# Nanobody mutations at the surface of an actinomycete NUDIX hydrolase

An arginine on a loop of the target, a NUDIX hydrolase from Actinomycetes, stood out in this site: it offered a nanobody a positive charge, hydrogen bonds and a long side chain to lie against. All structures and binding effects here were computed, so experiments might tell a different story.

Target sequence: MSDERLIATVPAAPWLPHGSHAEAWAGHECLVPDPCIIVRLLLVRHTTRGVEFFCVPTPRGLDLPSLPLSAGSAGVSTTEGVSSLASKTLGRADIEHRCVGYIRNVVPEGDADYPHPKPWAHVPVFVPTKGTEPVCEGSWVSLDDARPELQGRHWLPIVEHHLSTFATR

Starting nanobody: EVQLVESGGGVVQPGGSLRLSCAASGFILSDDVNYWYRQAAGIERELIASINSAGLATYVDSVKGRFTISRDNSENTMYLQMNSLRAEDTGLYYCATVVFDGDYSTVVWGQGTLVTVSS

Modelled complex:
């Protein structure tokens, strides 16, 4: 059923406490991991020049559309978070999504200042199961054009993995 | 400097209502996940409500149906409307935000505002 595998690690991820690392997992259809702290969308389109994906501007540069989730027992479920993100990004919340990868942040127990679940906190990447257009401001980029700007993004290997399923057709 | 400032606490009779405010400066509330917590004497601070950047609110069972979290994005302020107050709602109420910048995050806390429900 699920087919995710570890495709990259970030041994000293700068967004995590000292002694932590991050992992990138990818597959055709991943089980949605638990717990999650952010959700991301990967929107893909086909052009005559190749495959592009949609990015939004952030203070740290281009990123995939994303939405933080509430933490703790009163938190927003991952499903509700994806619906909220789809509403903001696509103008609709009624499209099913498939998990194609996730980042797993791995933080040792005992760090009292880290505000997210330990030892694991996840950021899954979802693709919509039907084609649709974004309604928010952003840019369609090809992997080749975007690589110099995005090569430092820990999620980029997940995008590369997903886009590779289109390249040899 | 990032800051959250609560107001609106006070003394109220059981069954009464109060509206708490939480004003943010130095960051935009609607970009992040915003929370209300409360702390009764001798007890750990407990999460009671949240609102995400899309406006989706959640509540713990003990306040569901009585409390409403909301946000006014033009005022950069969130609110907690508390109705049908009970003695067990007495405590110090804090707002908090987990401020995200991509995968980076920090927690900002307010100073708290006291709510006393007494007959």
């Amino acid at each position: 059923m699920s087919d995710e595998r570890l495709i990259a690690t970030v041994p000293a991820a700068p967004w995590l406490p000292h002694g932590s690392h991050a992992e990138a997992w990818a597959g055709h259809e991943c089980l949605v991991p638990d717990p999650c702290i952010i959700v991301r969308l990967l929107l893909v389109r086909h052009t005559t020049r190749g495959v592009e994906f949609f990015c939004v501007p952030t203070p740290r540069g281009l990123d995939l559309p994303s939405l933080p989730l509430s933490a703790g027992s009163a938190g927003v479920s991952t499903t509700e978070g994806v619906s909220s993100l789809a509403s903001k990004t696509l103008g609709r919340a009624d499209i099913e999504h498939r998990c194609v990868g996730y980042i797993r942040n791995v933080v040792p127990e005992g760090d009292a200042d880290y505000p997210h679940p330990k030892p694991w906190a996840h950021v899954p990447v979802f693709v919509p199961t039907k084609g649709t257009e974004p309604v928010c401001e952003g840019s369609w980029v090809s992997l080749d054009d975007a690589r110099p700007e995005l090569q430092g993004r820990h999620w980029l290997p997940i995008v590369e993995h997903h886009l590779s399923t289109f390249a040899t057709r | 400097e990032v800051q959250l400032v609560e107001s609106g606490g006070g003394v109220v009779q059981p069954g009464g209502s109060l509206r708490l405010s939480c004003a943010a400066s130095g960051f935009i509330l609607s970009d992040d996940v915003n929370y209300w917590y409360r702390q009764a004497a001798g007890i750990e601070r407990e999460l009671i409500a949240s609102i995400n950047s899309a406006g989706l609110a959640t509540y713990v069972d003990s306040v569901k149906g009585r409390f409403t979290i909301s946000r006014d994005n033009s005022e950069n302020t969130m609110y907690l409307q508390m109705n049908s107050l009970r003695a067990e709602d007495t405590g110090l109420y804090y707002c908090a935000t987990v401020v995200f910048d991509g995968d980076y995050s920090t927690v900002v806390w307010g100073q708290g505002t006291l709510v006393t429900v007494s007959s």

Numbering ran sequentially along each chain, not by an antibody scheme. In the starting model, the binder's CDR3 met that arginine, Arg60, along with target Trp15, Arg40 and His116. CDR1, CDR2 and the framework lay along the target from Pro68 to Val76. Each mutant was built on and compared with the reference, the best design so far, initially the starting nanobody.

## T106K

Binder Thr106, in CDR3, had no lasting contact with the target. With lysine there, predicted affinity fell steeply, and the complex could not be modelled reliably. Contacts did not explain this, though the mutation may have disturbed the loop's shape.

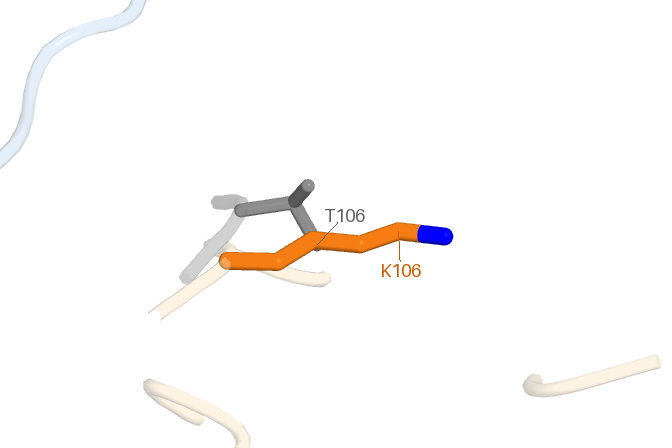
Close-up of T106K, with the old side chain gray and the new one orange; target residues, otherwise blue, were too distant to draw. In every panel, a dashed line is a polar contact in that particular model; the text counts only contacts that most of the models share.

## D31L and Y104T

In the binder, CDR1 Asp31 only grazed target Pro68, while CDR3 Tyr104 lay against Pro14, Trp15 and Arg60. Changing them to leucine and threonine brought a large fall in predicted affinity. No dependable binding mode emerged. Loss of the aromatic ring was a plausible cause, but the pair did not isolate it.

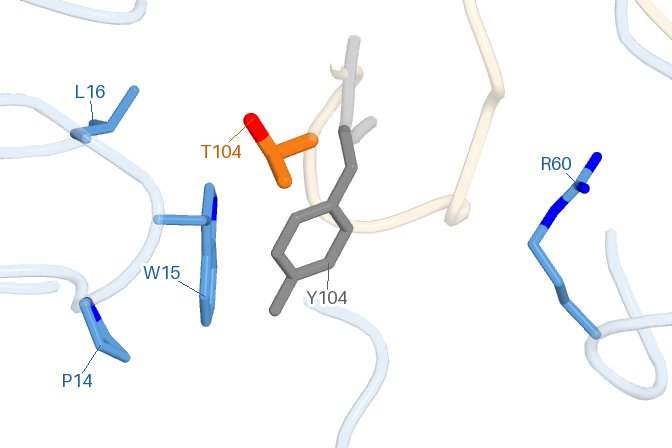
Y104T with target Pro14, Trp15, Leu16 and Arg60.

## F100K

Lysine replaced CDR3 Phe100, whose ring sat among target Ile38, Pro68 and His116. Predicted affinity fell sharply, and the nanobody's placement became uncertain. A flexible, charged side chain probably suited this largely nonpolar patch poorly.

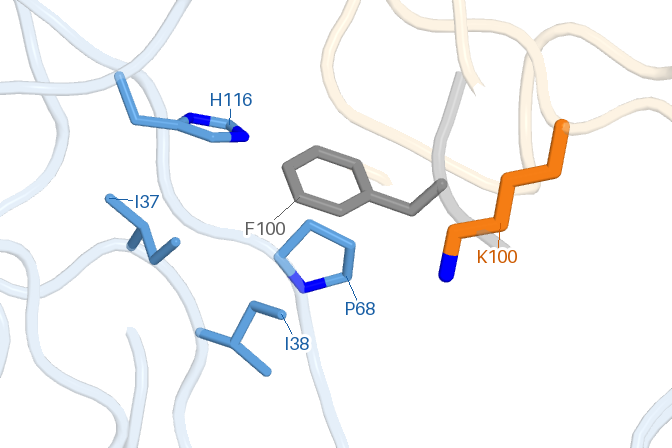
F100K laid onto the reference's pose, with target Ile37, Ile38, Pro68 and His116.

## F100G

Glycine at the same binder position removed the side chain that touched target Ile38, Pro68 and His116. Predicted affinity fell far below the reference, with no convincing complex. Since no charge was added, losing the ring may have been enough, although glycine could also have loosened CDR3.

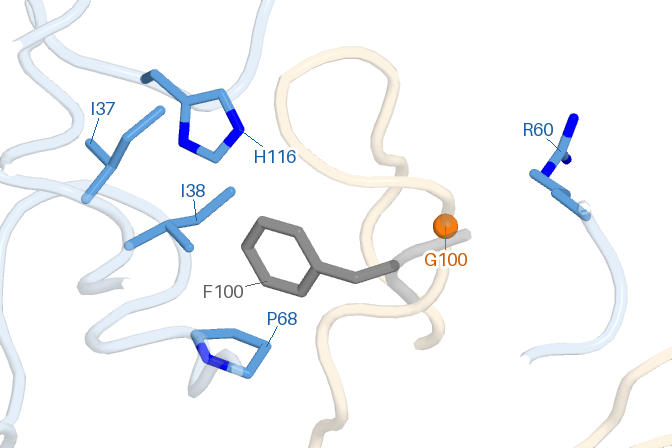
F100G with target Ile37, Ile38, Arg60, Pro68 and His116.

## A57I

Binder Ala57, a CDR2 residue without steady target contact, became isoleucine. Predicted affinity rose, and this mutant became the reference. Ile57 did not engage the target either, but binder Asn52 gained a hydrogen bond to the backbone of target Pro68, and binder Ala54 settled against target Leu67. The branched side chain may have helped position CDR2.

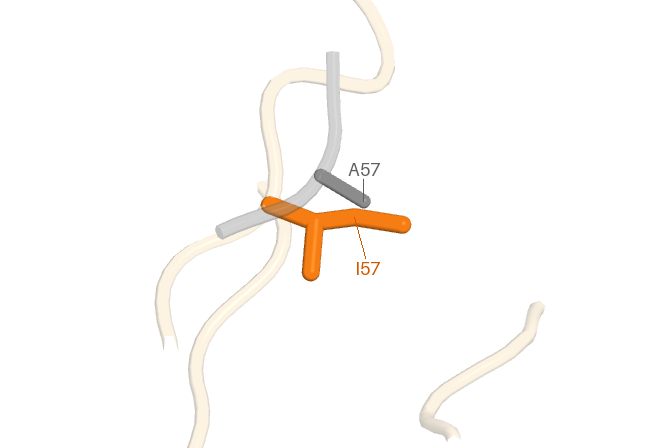
A57I, with no target residue near enough to draw.

## G102K

CDR3 Gly102, which brushed target Ile38 and Asp63, was changed to lysine. The result was a steep fall in predicted affinity and no well-defined complex. Although Asp63 offered an opposite charge, there may have been no room for a long side chain, or the loop may have needed glycine's backbone freedom.

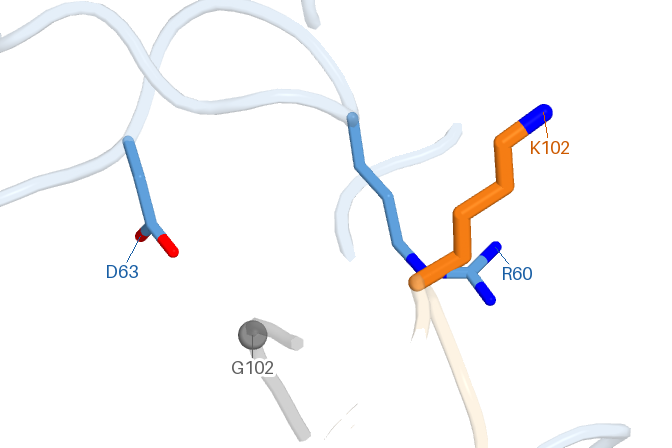
G102K laid onto the reference's pose, with target Arg60 and Asp63.

## F100D

This mutation put aspartate where binder Phe100 met target Ile38, Pro68 and His116. Predicted affinity fell heavily, leaving no trustworthy contacts to inspect. Lysine, glycine and aspartate had all fared alike, suggesting that the missing nonpolar ring mattered more than the sign of any charge.

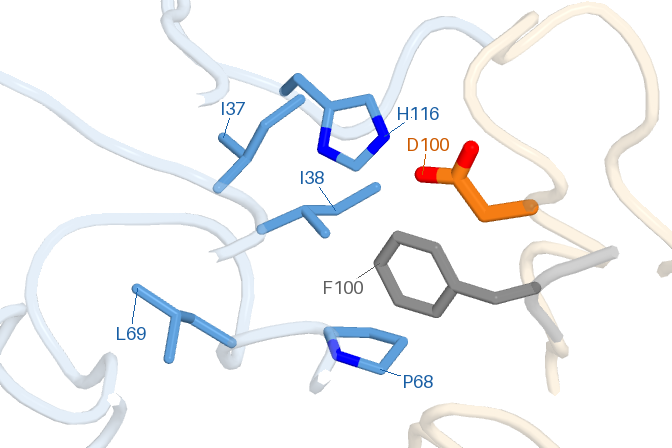
F100D with target Ile37, Ile38, Pro68, Leu69 and His116.

## S50D and D101S

CDR2 Ser50, in light contact with target Ser70, became aspartate. CDR3 Asp101, which met target Arg60 through a salt bridge, packing and a backbone hydrogen bond, became serine. Predicted affinity fell a long way, and the binding mode was unresolved. Serine could not keep the salt bridge, and Asp50 may have crowded the target loop, so either mutation could have been responsible.

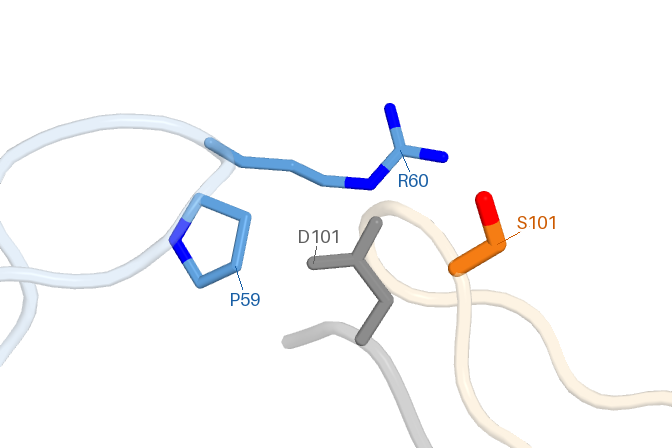
D101S laid onto the reference's pose, with target Pro59 and Arg60.

## L56H

Histidine replaced CDR2 Leu56, which rested on Glu80 in a target helix. Predicted affinity fell. His56 touched target Val76 instead, while binder Tyr35 lost its packing against Ser70 and binder Asn52 its hydrogen bond to Pro68. The more polar, flat ring may have shifted CDR2 and its neighbours.

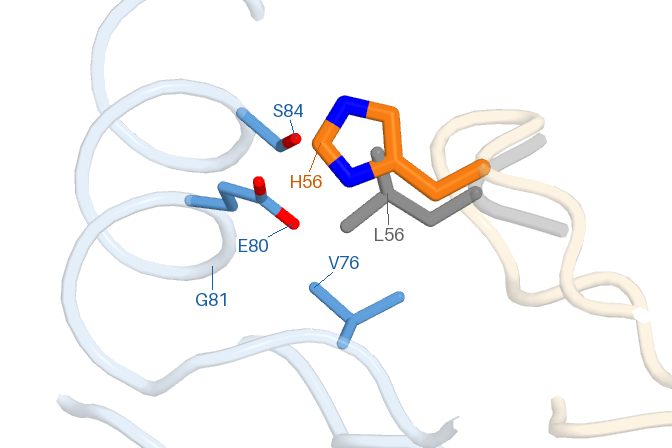
L56H with target Val76, Glu80, Gly81 and Ser84.

## D103E and Y104F

Binder Asp103 formed a salt bridge with target Arg40, lay against Trp15 and His154, and hydrogen-bonded to the latter. It was lengthened to glutamate, while binder Tyr104, against target Pro14, Trp15 and Arg60, became phenylalanine. Together they produced a large fall in predicted affinity.

Phe104 kept the tyrosine's partners. Glu103 stayed on Trp15 and His154 but paired with target Arg153 instead of Arg40. Binder Tyr35 also lost its packing on Ser70, and Asn52 its bond to Pro68. The switched salt bridge may have displaced the binder, though the missing hydroxyl could also have mattered.

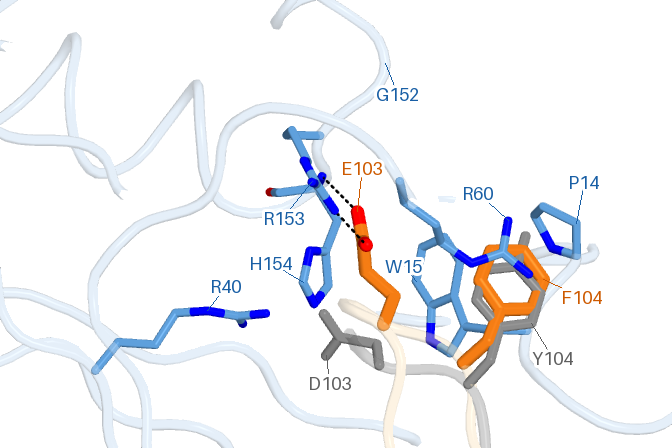
D103E and Y104F with target Pro14, Trp15, Arg40, Arg60, Arg153 and His154.

## Y104W and V107Y

This mutant enlarged CDR3 Tyr104, on target Pro14, Trp15 and Arg60, and CDR3 Val107, on target Pro115. Its predicted affinity fell. Tryptophan and tyrosine kept the same respective partners, so the contacts neither explained the loss nor singled out a mutation.

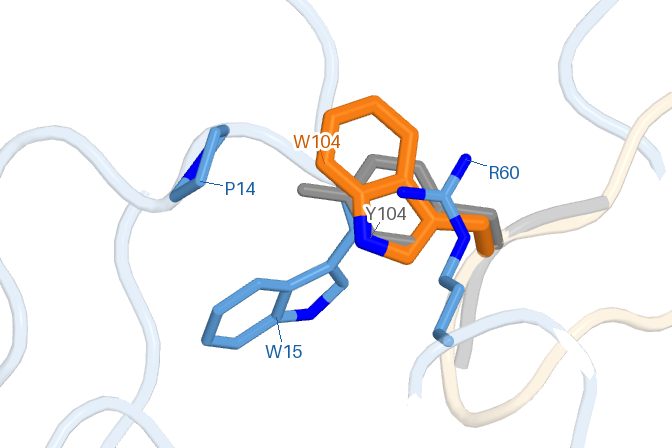
Y104W with target Pro14, Trp15 and Arg60.

## D32E and V99I

Neither CDR1 Asp32 nor CDR3 Val99 consistently touched the target. When they became glutamate and isoleucine, predicted affinity rose, and both mutations joined A57I in the reference. The new side chains also lacked steady target contacts, while binder Val107 moved from target Pro115 to Asp113. An adjustment of loop shape was plausible, but neither mutation could be credited alone.

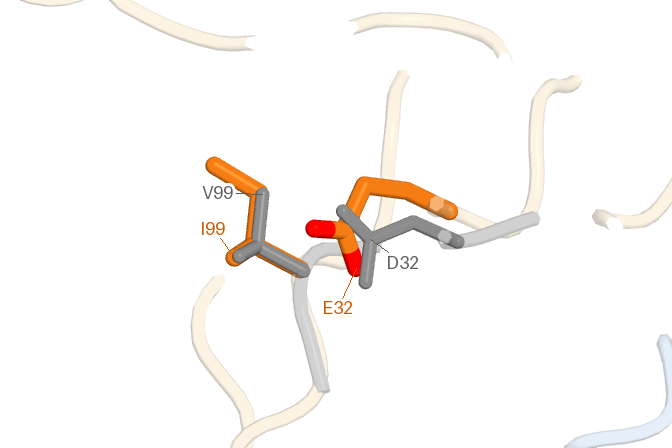
D32E and V99I, with no target residue near enough to draw.

## Y104D

Aspartate took the place of binder Tyr104 against target Pro14, Trp15 and Arg60. Predicted affinity fell sharply, and no reliable arrangement was found. A negative charge near Arg60 apparently could not make up for the ring's broad packing surface.

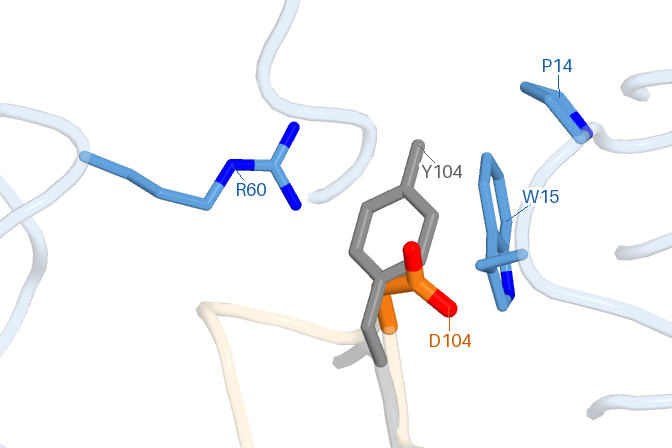
Y104D with target Pro14, Trp15 and Arg60.

## D103E

Binder Asp103, the partner of target Arg40, Trp15 and His154, was now changed to glutamate alone. A fall in predicted affinity followed. Glu103 still lay against both rings, but again traded Arg40 for Arg153, and it lost the hydrogen bond to His154. With the charge unchanged, the shorter reach of aspartate probably explained its advantage.

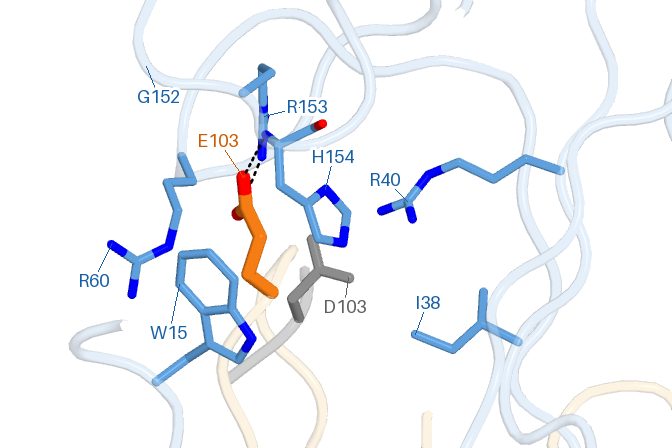
D103E with target residues including Trp15, Arg40, Arg153 and His154.

## T58A

CDR2 Thr58, which in the reference lay on target Gly75 and Val76, was trimmed to alanine. Predicted affinity rose, making this the new reference. Ala58 kept those partners and added target Ala74. Binder framework Leu47 gained packing against Gly72 and Ala74 and a backbone hydrogen bond to Ser73. The smaller side chain likely let this target loop sit closer.

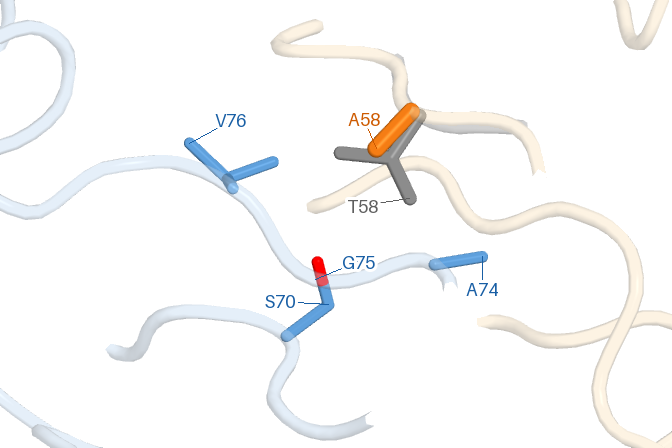
T58A with target Ser70, Ala74, Gly75 and Val76.

## D101W and V107T

Tryptophan replaced binder Asp101, the salt-bridge partner of target Arg60, and threonine replaced binder Val107, which leaned on target Asp113. Predicted affinity fell by a wide margin.

Trp101 touched Arg60 without the salt bridge or backbone hydrogen bond, and Thr107 only skimmed Asp113 and Pro115. Binder Tyr104 lost Arg60, and Leu47 lost Gly72 and Ser73. Disruption around Arg60 seemed the likelier cause, though the mutations were not separated.

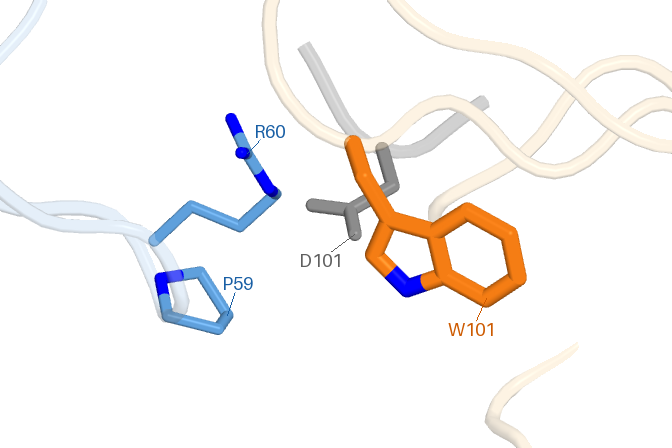
D101W with target Pro59 and Arg60.

## Y104R

Binder Tyr104, spanning target Pro14, Trp15 and Arg60, became arginine. Predicted affinity fell steeply. Arg104 kept only the packing against Trp15 and brought its positive charge near Arg60. Repulsion probably added to the cost of losing the ring.

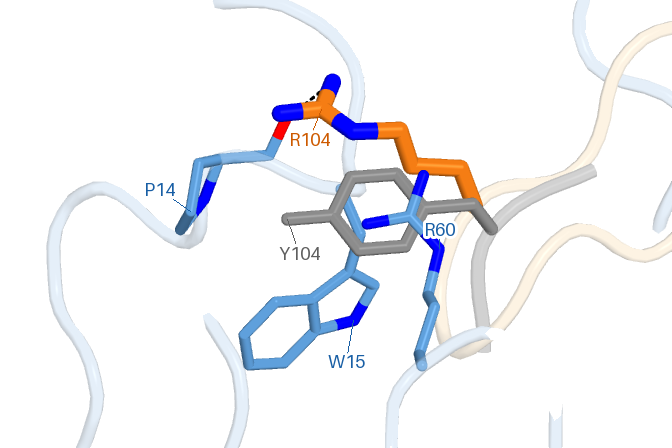
Y104R with target Pro14, Trp15 and Arg60.

## D32E, A57I, T58A and V99I together

The best design carried these four mutations. Its modelled interface was confident, and its predicted affinity had risen far above that of the start.

Final nanobody: EVQLVESGGGVVQPGGSLRLSCAASGFILSDEVNYWYRQAAGIERELIASINSAGLIAYVDSVKGRFTISRDNSENTMYLQMNSLRAEDTGLYYCATVIFDGDYSTVVWGQGTLVTVSS

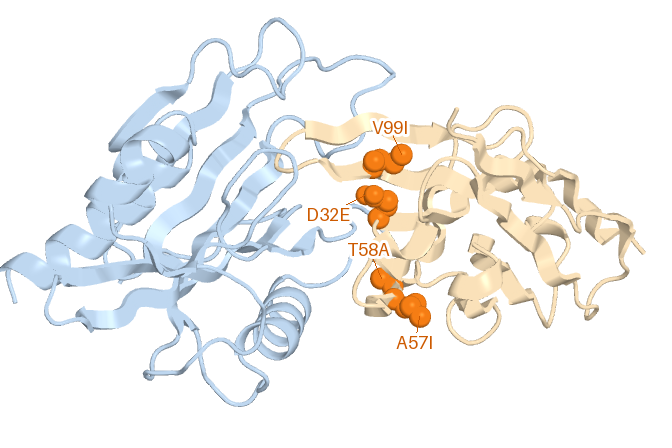
The final complex, with the target pale blue, the binder pale orange and side chains differing from the start as orange spheres.

## What the predictions favored

In the binder's CDR3, the predictions favored aromatic rings alongside short acids. Phe100 covered target Ile38, Pro68 and His116, and Tyr104 covered Pro14, Trp15 and Arg60. Asp101 paired with target Arg60, although it was only mutated in combinations, and Asp103 paired with Arg40. Glycine was preferred to lysine between the acids.

Along the target's glycine-rich loop and the adjoining helix, they favored a small residue at binder position 58 and leucine over histidine at 56, with binder Tyr35, Leu47, Ser50 and Asn52 supplying hydrogen bonds. Ile57 and the Glu32 and Ile99 pair appeared to help indirectly.

The changes to avoid, by these predictions, were removing the rings at binder positions 100 and 104, lengthening Asp103, and placing a positive side chain at 100, 102, 104 or 106, in a loop that faced the target's arginines.